# Antibody side chains against the toxin ParE1/3/4

The site on ParE1/3/4, a toxin from Pseudomonadota, posed a problem of mixed chemistry. Its largely helical surface placed aliphatic side chains and a tryptophan close to acidic and basic groups. A binder had to cover the greasy parts without stranding nearby charges.

Target sequence: MILLSPDAVEDVERLRLFLDQHSPVAAQRALASIWRAIERLEEFPDLGMQTEDAELRQIVVRFGASGYIVRYAVLAEARDILITRTAARPARRTSERSQ

Starting antibody Fv, heavy and light variable domains: VH: QVQLQESGPGLVKPSETLSLTCAVSGYSIFFYYYFGWIRQPPGKGLEWIGSIFRSGRTSYNPSLKSRVTISVDTSKNQFSLKLSSVTAADTAVYYCAGRPVFQNPFRNWGQGTLVTVSS VL: QSVLTQPPSVSAAPGQKVTISCSGSSSNIGSYFVSWYQQLPGTAPKLLIYDDSRRPSGIPDRFSGSKSGTSATLGITGLQTGDEADYYCGTVESSDVTVFGGGTKLEIK

The two are predicted to dock like this:
Amino acid sequence: MILLSPDAVEDVERLRLFLDQHSPVAAQRALASIWRAIERLEEFPDLGMQTEDAELRQIVVRFGASGYIVRYAVLAEARDILITRTAARPARRTSERSQ
Amino acid sequence: QVQLQESGPGLVKPSETLSLTCAVSGYSIFFYYYFGWIRQPPGKGLEWIGSIFRSGRTSYNPSLKSRVTISVDTSKNQFSLKLSSVTAADTAVYYCAGRPVFQNPFRNWGQGTLVTVSS
Amino acid sequence: QSVLTQPPSVSAAPGQKVTISCSGSSSNIGSYFVSWYQQLPGTAPKLLIYDDSRRPSGIPDRFSGSKSGTSATLGITGLQTGDEADYYCGTVESSDVTVFGGGTKLEIK
Repeated sequence: MILLSPDAVEDVERLRLFLDQHSPVAAQRALASIWRAIERLEEFPDLGMQTEDAELRQIVVRFGASGYIVRYAVLAEARDILITRTAARPARRTSERSQ
Repeated sequence: QVQLQESGPGLVKPSETLSLTCAVSGYSIFFYYYFGWIRQPPGKGLEWIGSIFRSGRTSYNPSLKSRVTISVDTSKNQFSLKLSSVTAADTAVYYCAGRPVFQNPFRNWGQGTLVTVSS
Repeated sequence: QSVLTQPPSVSAAPGQKVTISCSGSSSNIGSYFVSWYQQLPGTAPKLLIYDDSRRPSGIPDRFSGSKSGTSATLGITGLQTGDEADYYCGTVESSDVTVFGGGTKLEIK
């Protein structure tokens, strides 16, 4: 079973609203791609890479020049998938500039 | 699975406010659904009235927007419809329905409730 | 007046096939995924097709959907008397505005 946390649901809503301002067609296709990647986690729960938190994994969903990060946990009971966060990756890394 | 159930008065007088509530059951459904109201006059087609997200953000059919308020009470897993200044033209079966945030279609529908506007 | 145009009715015999068209514009069908709903007499609508051509679990593969440009098509093969219903297409005109076709009555004769 796929479960979304309240934070993950709000993340998706913010992402949809942001993408709609730029391209409604791309928004719909990006959301469909993210959902399909999430659905694969039911069959392949260990597909994602471990994060700095041992209880959390993440996958990168590619869409054109952009990418989206989905963080999730595999719950011990029934191996349900809890989506904890969803975020856009920047097209360029900006971290190299500030520090 | 999500289950949706409409409730409210089946008869409303002209010029008054039609008020309906939709009860939602199912934990995962409430977290990733928009909820909407759709109506169907007898013998006619479907008309979307509006939708609401759990945050309270709404969207409304432009033709009804001046008369419609949709609200959500997340503590009760309920959302509601108020349609003001009703006339006989507002007689219809009213459905509540759920739409996943990743997709456009209404996947889950209530059974519908007939509201008649009559003196 | 629906934003999406469907024929008012279609008819066919049991075992035959039928298609139901849904015509829109670049601002709806041309830009967004199309869904199809079945409404059996006296019941709520039920989702048959989403994302232009995908079936929810429990919908048999004799129901199919397709899209070309600003038009979408529902196909039904192996018609059964239980398929007699009203069929609606749906989509959006923006991420937040839902639109439906006027509906098509399928008669099985």

All structures here were predicted, and every outcome was computed from them rather than measured. Numbering runs sequentially along each chain, not by an antibody scheme. Antibody residues are labelled heavy or light, and unlabelled residues belong to the target. Each round was compared with the baseline, the best design up to that point.

## 1. Light position 32

Light p.Tyr32Ser, in CDR-L1, left predicted affinity about the same. The tyrosine had rested against target Pro24 and Gln28, whereas the serine made a hydrogen bond to Gln28. The new polar contact may have offset the lost packing. The starting design remained the baseline.

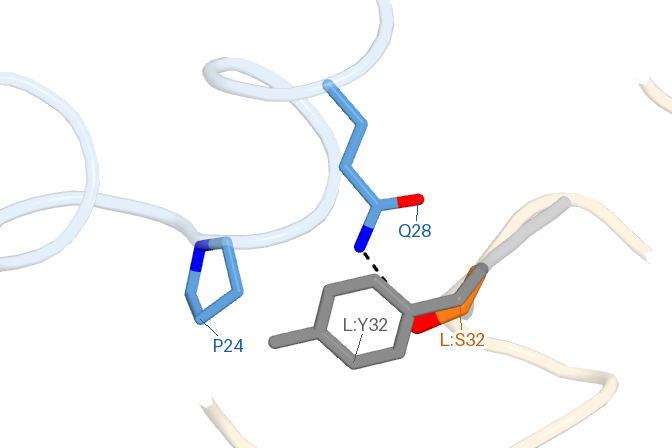
Light p.Tyr32Ser beside target Pro24 and Gln28, with the old side chain gray, the new one orange and target residues blue. These views use one predicted model apiece and draw its polar contacts as dashes; the text counts only contacts that most of the models share.

## 2. Heavy positions 31 and 53

Pairing heavy p.Phe31Tyr with heavy p.Phe53Leu made no appreciable difference to predicted affinity. In CDR-H1, heavy Phe31 had only grazed target Leu4, while the tyrosine lay against Leu4 and Pro6. In CDR-H2, the leucine kept the phenylalanine's contact with Glu13. Heavy Arg57 gained packing on Glu13, but light Asp51 lost its salt bridge to Arg36. Gains and losses may have cancelled, and neither mutation was kept.

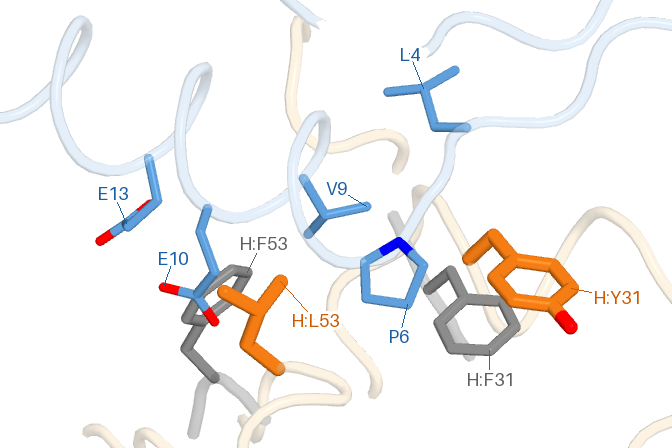
Heavy p.Phe31Tyr and p.Phe53Leu with target Leu4, Pro6, Val9, Glu10 and Glu13.

## 3. Heavy positions 31 and 101

Predicted affinity was higher with heavy p.Phe31Asn and heavy p.Val101Ile together. The asparagine stayed peripheral, brushing target Leu4 and Val9. In CDR-H3, the isoleucine sat against Val12, as the valine had. Its extra carbon may have filled that hydrophobic contact better, or removing a poorly buried ring from CDR-H1 may have helped. The contacts did not settle which, and both mutations entered the baseline.

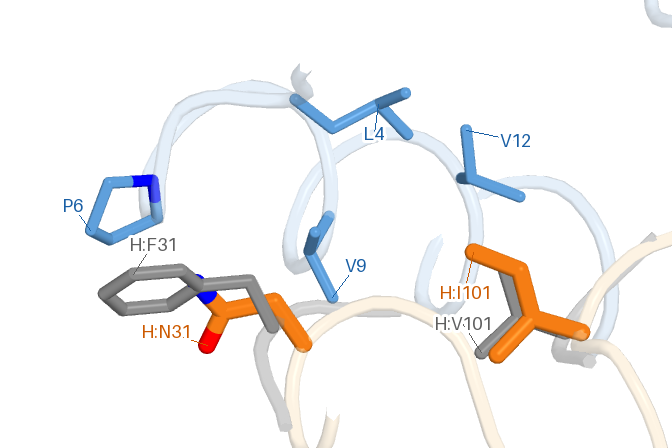
Heavy p.Val101Ile and p.Phe31Asn with target Leu4, Pro6, Val9 and Val12.

## 4. Light positions 31 and 33

Light p.Ser31Thr with light p.Phe33Ser lowered predicted affinity. Both original CDR-L1 residues had made backbone-mediated hydrogen bonds with target Gln28, and the phenylalanine had also covered Gln28 and Arg29. Afterwards the threonine leaned on Val25, the serine scarcely reached Gln28, and heavy Asn104 lost its own bond to Gln28. Dismantling this network probably cost more than a new contact between heavy Tyr32 and Val9 returned. The pair was discarded.

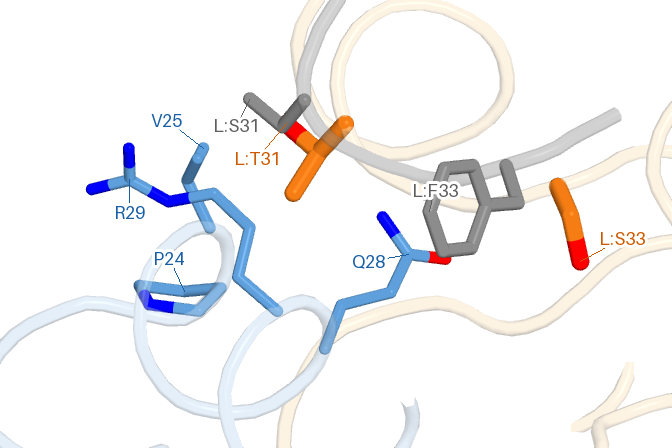
Light p.Phe33Ser and p.Ser31Thr with target Pro24, Val25, Gln28 and Arg29.

## 5. Heavy position 30 and light position 96

The combination of heavy p.Phe30Lys and light p.Asp96Ser gave much lower predicted affinity. Neither side chain at heavy position 30 held a consistent target contact. In CDR-L3, however, the aspartate had formed a salt bridge with target Arg16, which the short, neutral serine did not replace. The bond from heavy Asn104 to Gln28 also disappeared. Losing the charge pair was the most visible explanation, though the lysine could have contributed. The baseline stood.

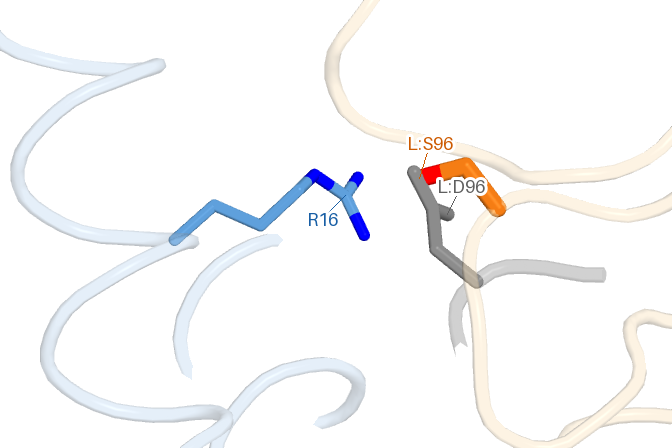
Light p.Asp96Ser beside target Arg16.

## 6. Heavy positions 32 and 57

With heavy p.Tyr32Pro and heavy p.Arg57Tyr, predicted affinity fell sharply. Heavy Tyr32 had hydrogen-bonded to the backbone of target Ile2 and packed against Leu4, while the proline touched Val9 instead. Heavy Arg57 had paired with Glu13, despite lying near the like charge of Arg16, and its replacement found no lasting partner.

The antibody shifted on the target, bringing heavy Phe30 onto Leu4 and Ser5 but taking heavy Phe102 off Ile38. The missing salt bridge, proline's constraint on the CDR-H1 backbone, or both could have been responsible. Neither mutation was retained.

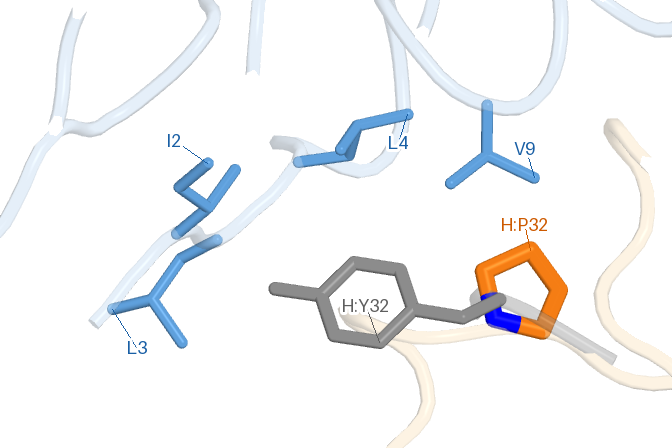
Heavy p.Tyr32Pro with target Ile2, Leu3, Leu4 and Val9.

## 7. Heavy position 102 and light position 96

Heavy p.Phe102Val plus light p.Asp96Val produced far lower predicted affinity. The CDR-H3 phenylalanine had occupied a hydrophobic patch formed by target Leu4, Val12, Leu31, Ile34, Trp35 and Ile38, and the aspartate had paired with Arg16. The variant could not be placed reliably on the target, so its contacts could not be read. Shrinking a hydrophobic anchor while removing a charge pair plausibly left too little to orient it. The baseline was unchanged.

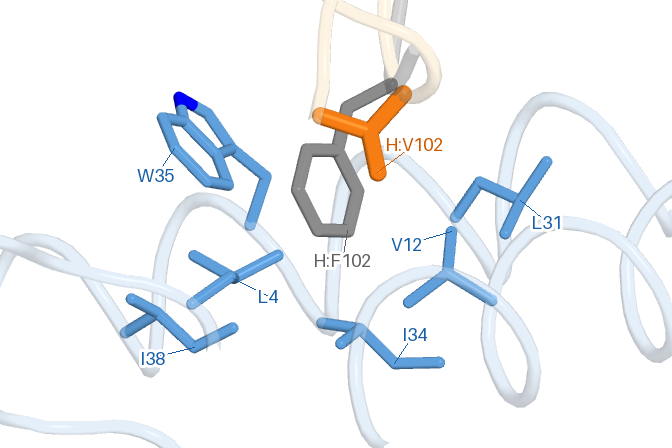
Heavy p.Phe102Val with target Leu4, Val12, Leu31, Ile34, Trp35 and Ile38.

## 8. Heavy position 32

Predicted affinity held steady after heavy p.Tyr32Leu. The leucine gave up the hydrogen bond to target Ile2, kept the packing on Leu4 and added Trp35. Nearby, heavy Asn31 bonded to the Leu4 backbone and heavy Arg54 reached Pro6 and Val9, while heavy Phe53 left Val9. The tyrosine's hydroxyl thus seemed replaceable, but the mutation was not adopted.

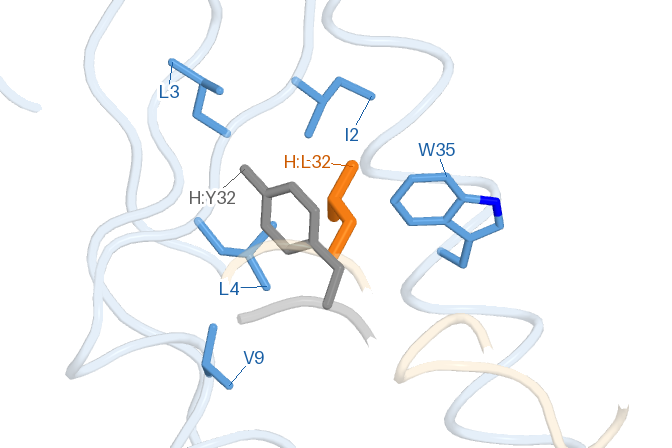
Heavy p.Tyr32Leu with target Ile2, Leu3, Leu4, Val9 and Trp35.

## 9. Light position 31

Light p.Ser31Gly was roughly neutral for predicted affinity and was not kept. The backbone-mediated bond with target Gln28 gave way to a faint touch on Val25, and heavy Arg54 gained a salt bridge to Glu10. That bond to Gln28 appeared dispensable. This cast suspicion on the loss of light Phe33 in round 4, although the threonine was never tested alone.

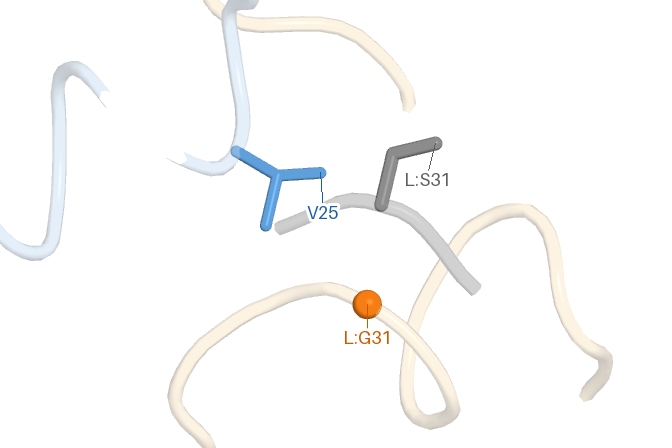
Light p.Ser31Gly beside target Val25.

## 10. Light position 32

Light p.Tyr32Met raised predicted affinity. The methionine preserved the tyrosine's contacts with target Pro24 and Gln28 and extended them to Val25, while heavy Tyr32 gained Val9. A flexible, nonpolar chain probably followed this helical surface better than a flat ring, and it offered packing that the serine of round 1 could not. This design became the baseline.

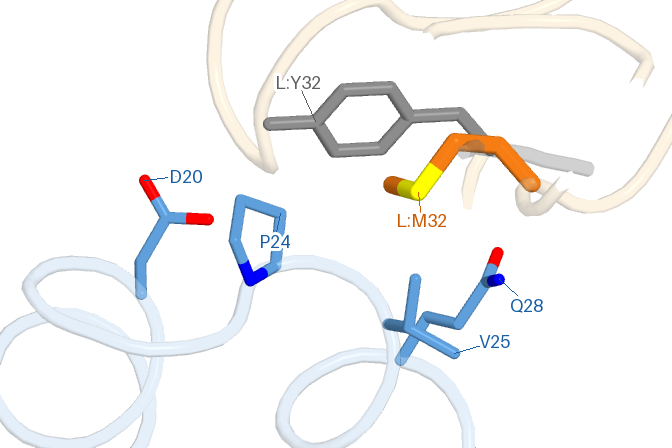
Light p.Tyr32Met with target Asp20, Pro24, Val25 and Gln28.

## 11. Heavy position 102

On its own, heavy p.Phe102Val led to lower predicted affinity. The valine still met target Leu31 and Trp35 but no longer reached Leu4, Val12, Ile34 or Ile38. Heavy Asn104 and light Ser31 lost their bonds with Gln28, and gains elsewhere, including a salt bridge from light Asp51 to Arg36, did not compensate. Valine was apparently too small for the patch. The milder drop than in round 7 suggested that light Asp96 also mattered, though the baselines differed. Heavy Phe102 stayed.

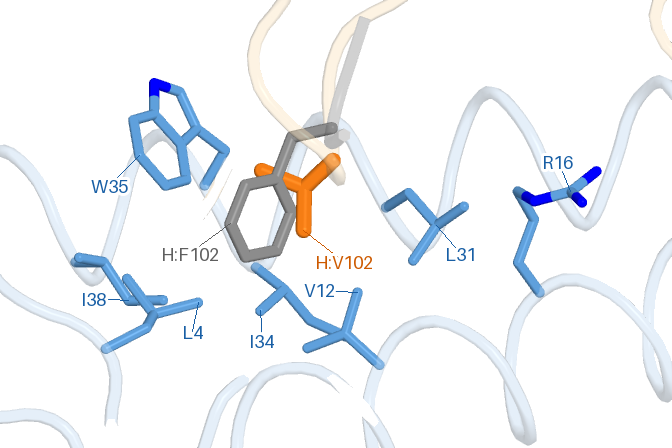
Heavy p.Phe102Val with target Leu4, Val12, Arg16, Leu31, Ile34, Trp35 and Ile38.

## 12. Heavy position 27

Little happened to predicted affinity with heavy p.Tyr27Leu. Neither residue at this CDR-H1 position engaged the target consistently. Heavy Tyr32 moved from target Val9 to Trp35, and heavy Ile101 lost Val9. The position seemed to lie outside the working interface, and the mutation was dropped.

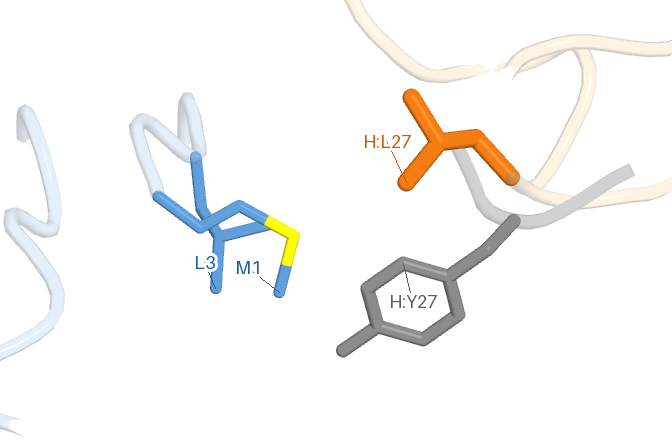
Heavy p.Tyr27Leu with target Met1 and Leu3.

## 13. Heavy position 31

Heavy p.Asn31Trp yielded about the same predicted affinity. The asparagine had skimmed target Leu3 and Leu4, and the much larger tryptophan only skimmed Val9. The added bulk seemingly found nothing to fill, so the baseline kept heavy Asn31.

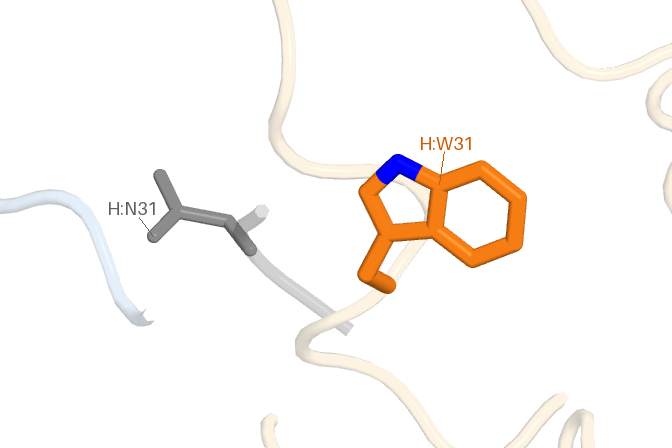
Heavy p.Asn31Trp, with the old binder laid onto the new pose and no target residue close enough to be drawn.

## 14. Light position 32

Predicted affinity was lower after light p.Met32Trp. Like the original tyrosine, the tryptophan covered target Pro24 and Gln28 but missed Val25. Light Ser95 lost a hydrogen bond to Asp20, heavy Tyr34 lost packing on Glu13, and heavy Ile101 left Val9, although new contacts formed at Trp35 and Arg36. Among the four residues tried here, only methionine packed on Val25, suggesting that fit mattered more than size. It remained in the baseline.

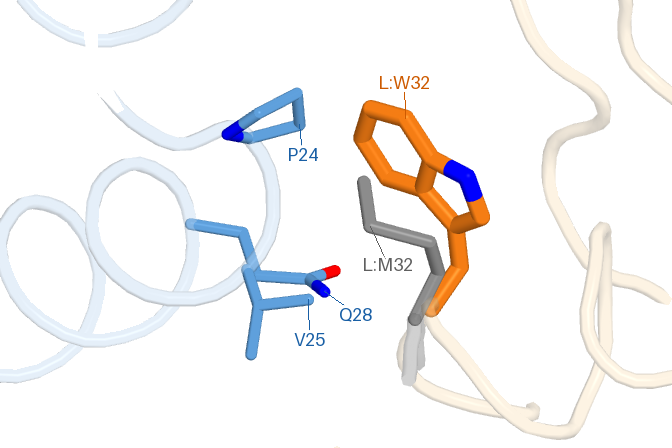
Light p.Met32Trp with target Pro24, Val25 and Gln28.

## 15. Heavy position 32

Heavy p.Tyr32Asn brought no clear change in predicted affinity. The tyrosine had been packing on target Val9, whereas the asparagine lay against Leu4, and light Asp51 and light Arg54 gained contacts with Arg36. Since leucine and asparagine were both tolerated, losing the ring alone was unlikely to explain round 6. The mutation was not carried forward.

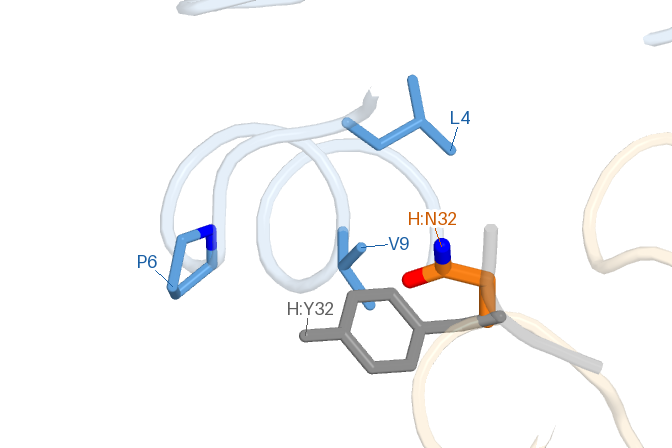
Heavy p.Tyr32Asn with target Leu4, Pro6 and Val9.

## 16. Heavy position 53

Introduced alone, heavy p.Phe53Leu gave higher predicted affinity and joined the baseline. Both side chains packed on target Val9 and Glu13, so the visible differences lay around them. Heavy Arg57 gained a salt bridge to Glu10 and packing on Glu13, and heavy Arg99 no longer sat close to the like-charged Arg16. Heavy Tyr32 traded Val9 for Trp35, and heavy Tyr34 lost packing on Arg16.

The smaller leucine may have let heavy Arg57 settle against the acidic helix face. The same mutation had brought no gain in round 2, with a partner mutation and an earlier baseline, so its benefit appeared to depend on context.

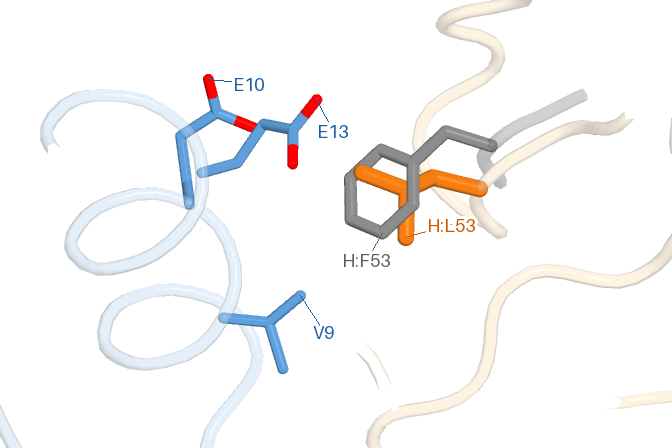
Heavy p.Phe53Leu with target Val9, Glu10 and Glu13.

## 17. Heavy positions 34 and 55

A large fall in predicted affinity followed heavy p.Tyr34Glu with heavy p.Ser55Thr. The CDR-H1 tyrosine had hydrogen-bonded to both target Glu13 and Arg16, while the glutamate held no stable contact. In CDR-H2, a marginal touch on Glu10 became marginal touches on Glu13 and Leu17. The pose moved, heavy Leu53 and heavy Arg57 lost packing on Glu13, and the salt bridge to Glu10 broke.

A hydroxyl can both donate and accept hydrogen bonds, whereas a carboxylate would tend to repel Glu13. That made the glutamate the likelier cause, though it was not isolated. Both mutations were rejected.

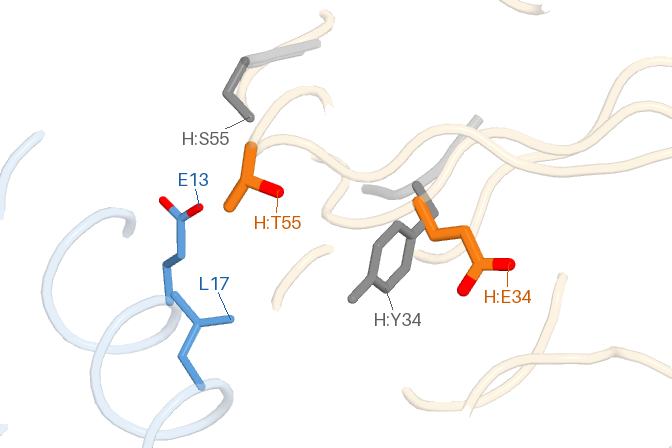
Heavy p.Tyr34Glu and p.Ser55Thr with target Glu13 and Leu17, the old binder laid onto the new pose.

## The resulting design

The best design came from round 16 and carried heavy p.Phe31Asn, p.Phe53Leu and p.Val101Ile with light p.Tyr32Met. Its predicted affinity was far higher than that of the starting antibody, and its interface was modelled with confidence.

Final sequence: VH: QVQLQESGPGLVKPSETLSLTCAVSGYSIFNYYYFGWIRQPPGKGLEWIGSILRSGRTSYNPSLKSRVTISVDTSKNQFSLKLSSVTAADTAVYYCAGRPIFQNPFRNWGQGTLVTVSS VL: QSVLTQPPSVSAAPGQKVTISCSGSSSNIGSMFVSWYQQLPGTAPKLLIYDDSRRPSGIPDRFSGSKSGTSATLGITGLQTGDEADYYCGTVESSDVTVFGGGTKLEIK

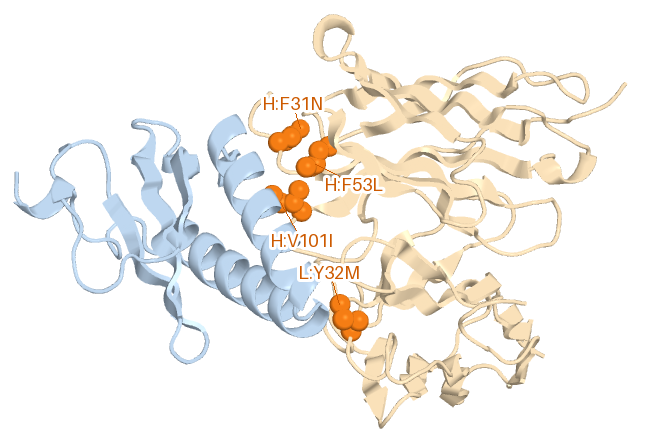
The whole final complex, with the target pale blue, the binder pale orange and side chains that differ from the start as orange spheres.

## What the predictions favored

The predictions favored a large hydrophobic anchor at heavy position 102, where phenylalanine spanned the patch around target Leu31, Ile34 and Trp35. Around it they favored aliphatic side chains: leucine at heavy 53 against Val9 and Glu13, methionine at light 32 across Pro24, Val25 and Gln28, and possibly isoleucine at heavy 101 against Val9 and Val12.

The polar surface appeared to need matched partners, although that evidence came from paired mutations. Heavy Tyr34 bridged Glu13 and Arg16, heavy Arg57 paired with Glu10 and Glu13, and light Phe33 and heavy Asn104 held Gln28. Light Asp96 faced Arg16, finally as a packing contact, beside light Ser95, which bonded to Arg16 and Asp20.

Heavy positions 27, 31 and 32 and light position 31 tolerated the single mutations tried. Heavy Phe30 deserved more caution, since the final model placed it against Leu3, Leu4, Ser5 and Leu82. The predictions argued against shrinking the anchor or putting tryptophan at light 32. Less directly, they disfavored proline at heavy 32, an acid next to Glu13, and removing the partners of Glu13, Arg16 or Gln28.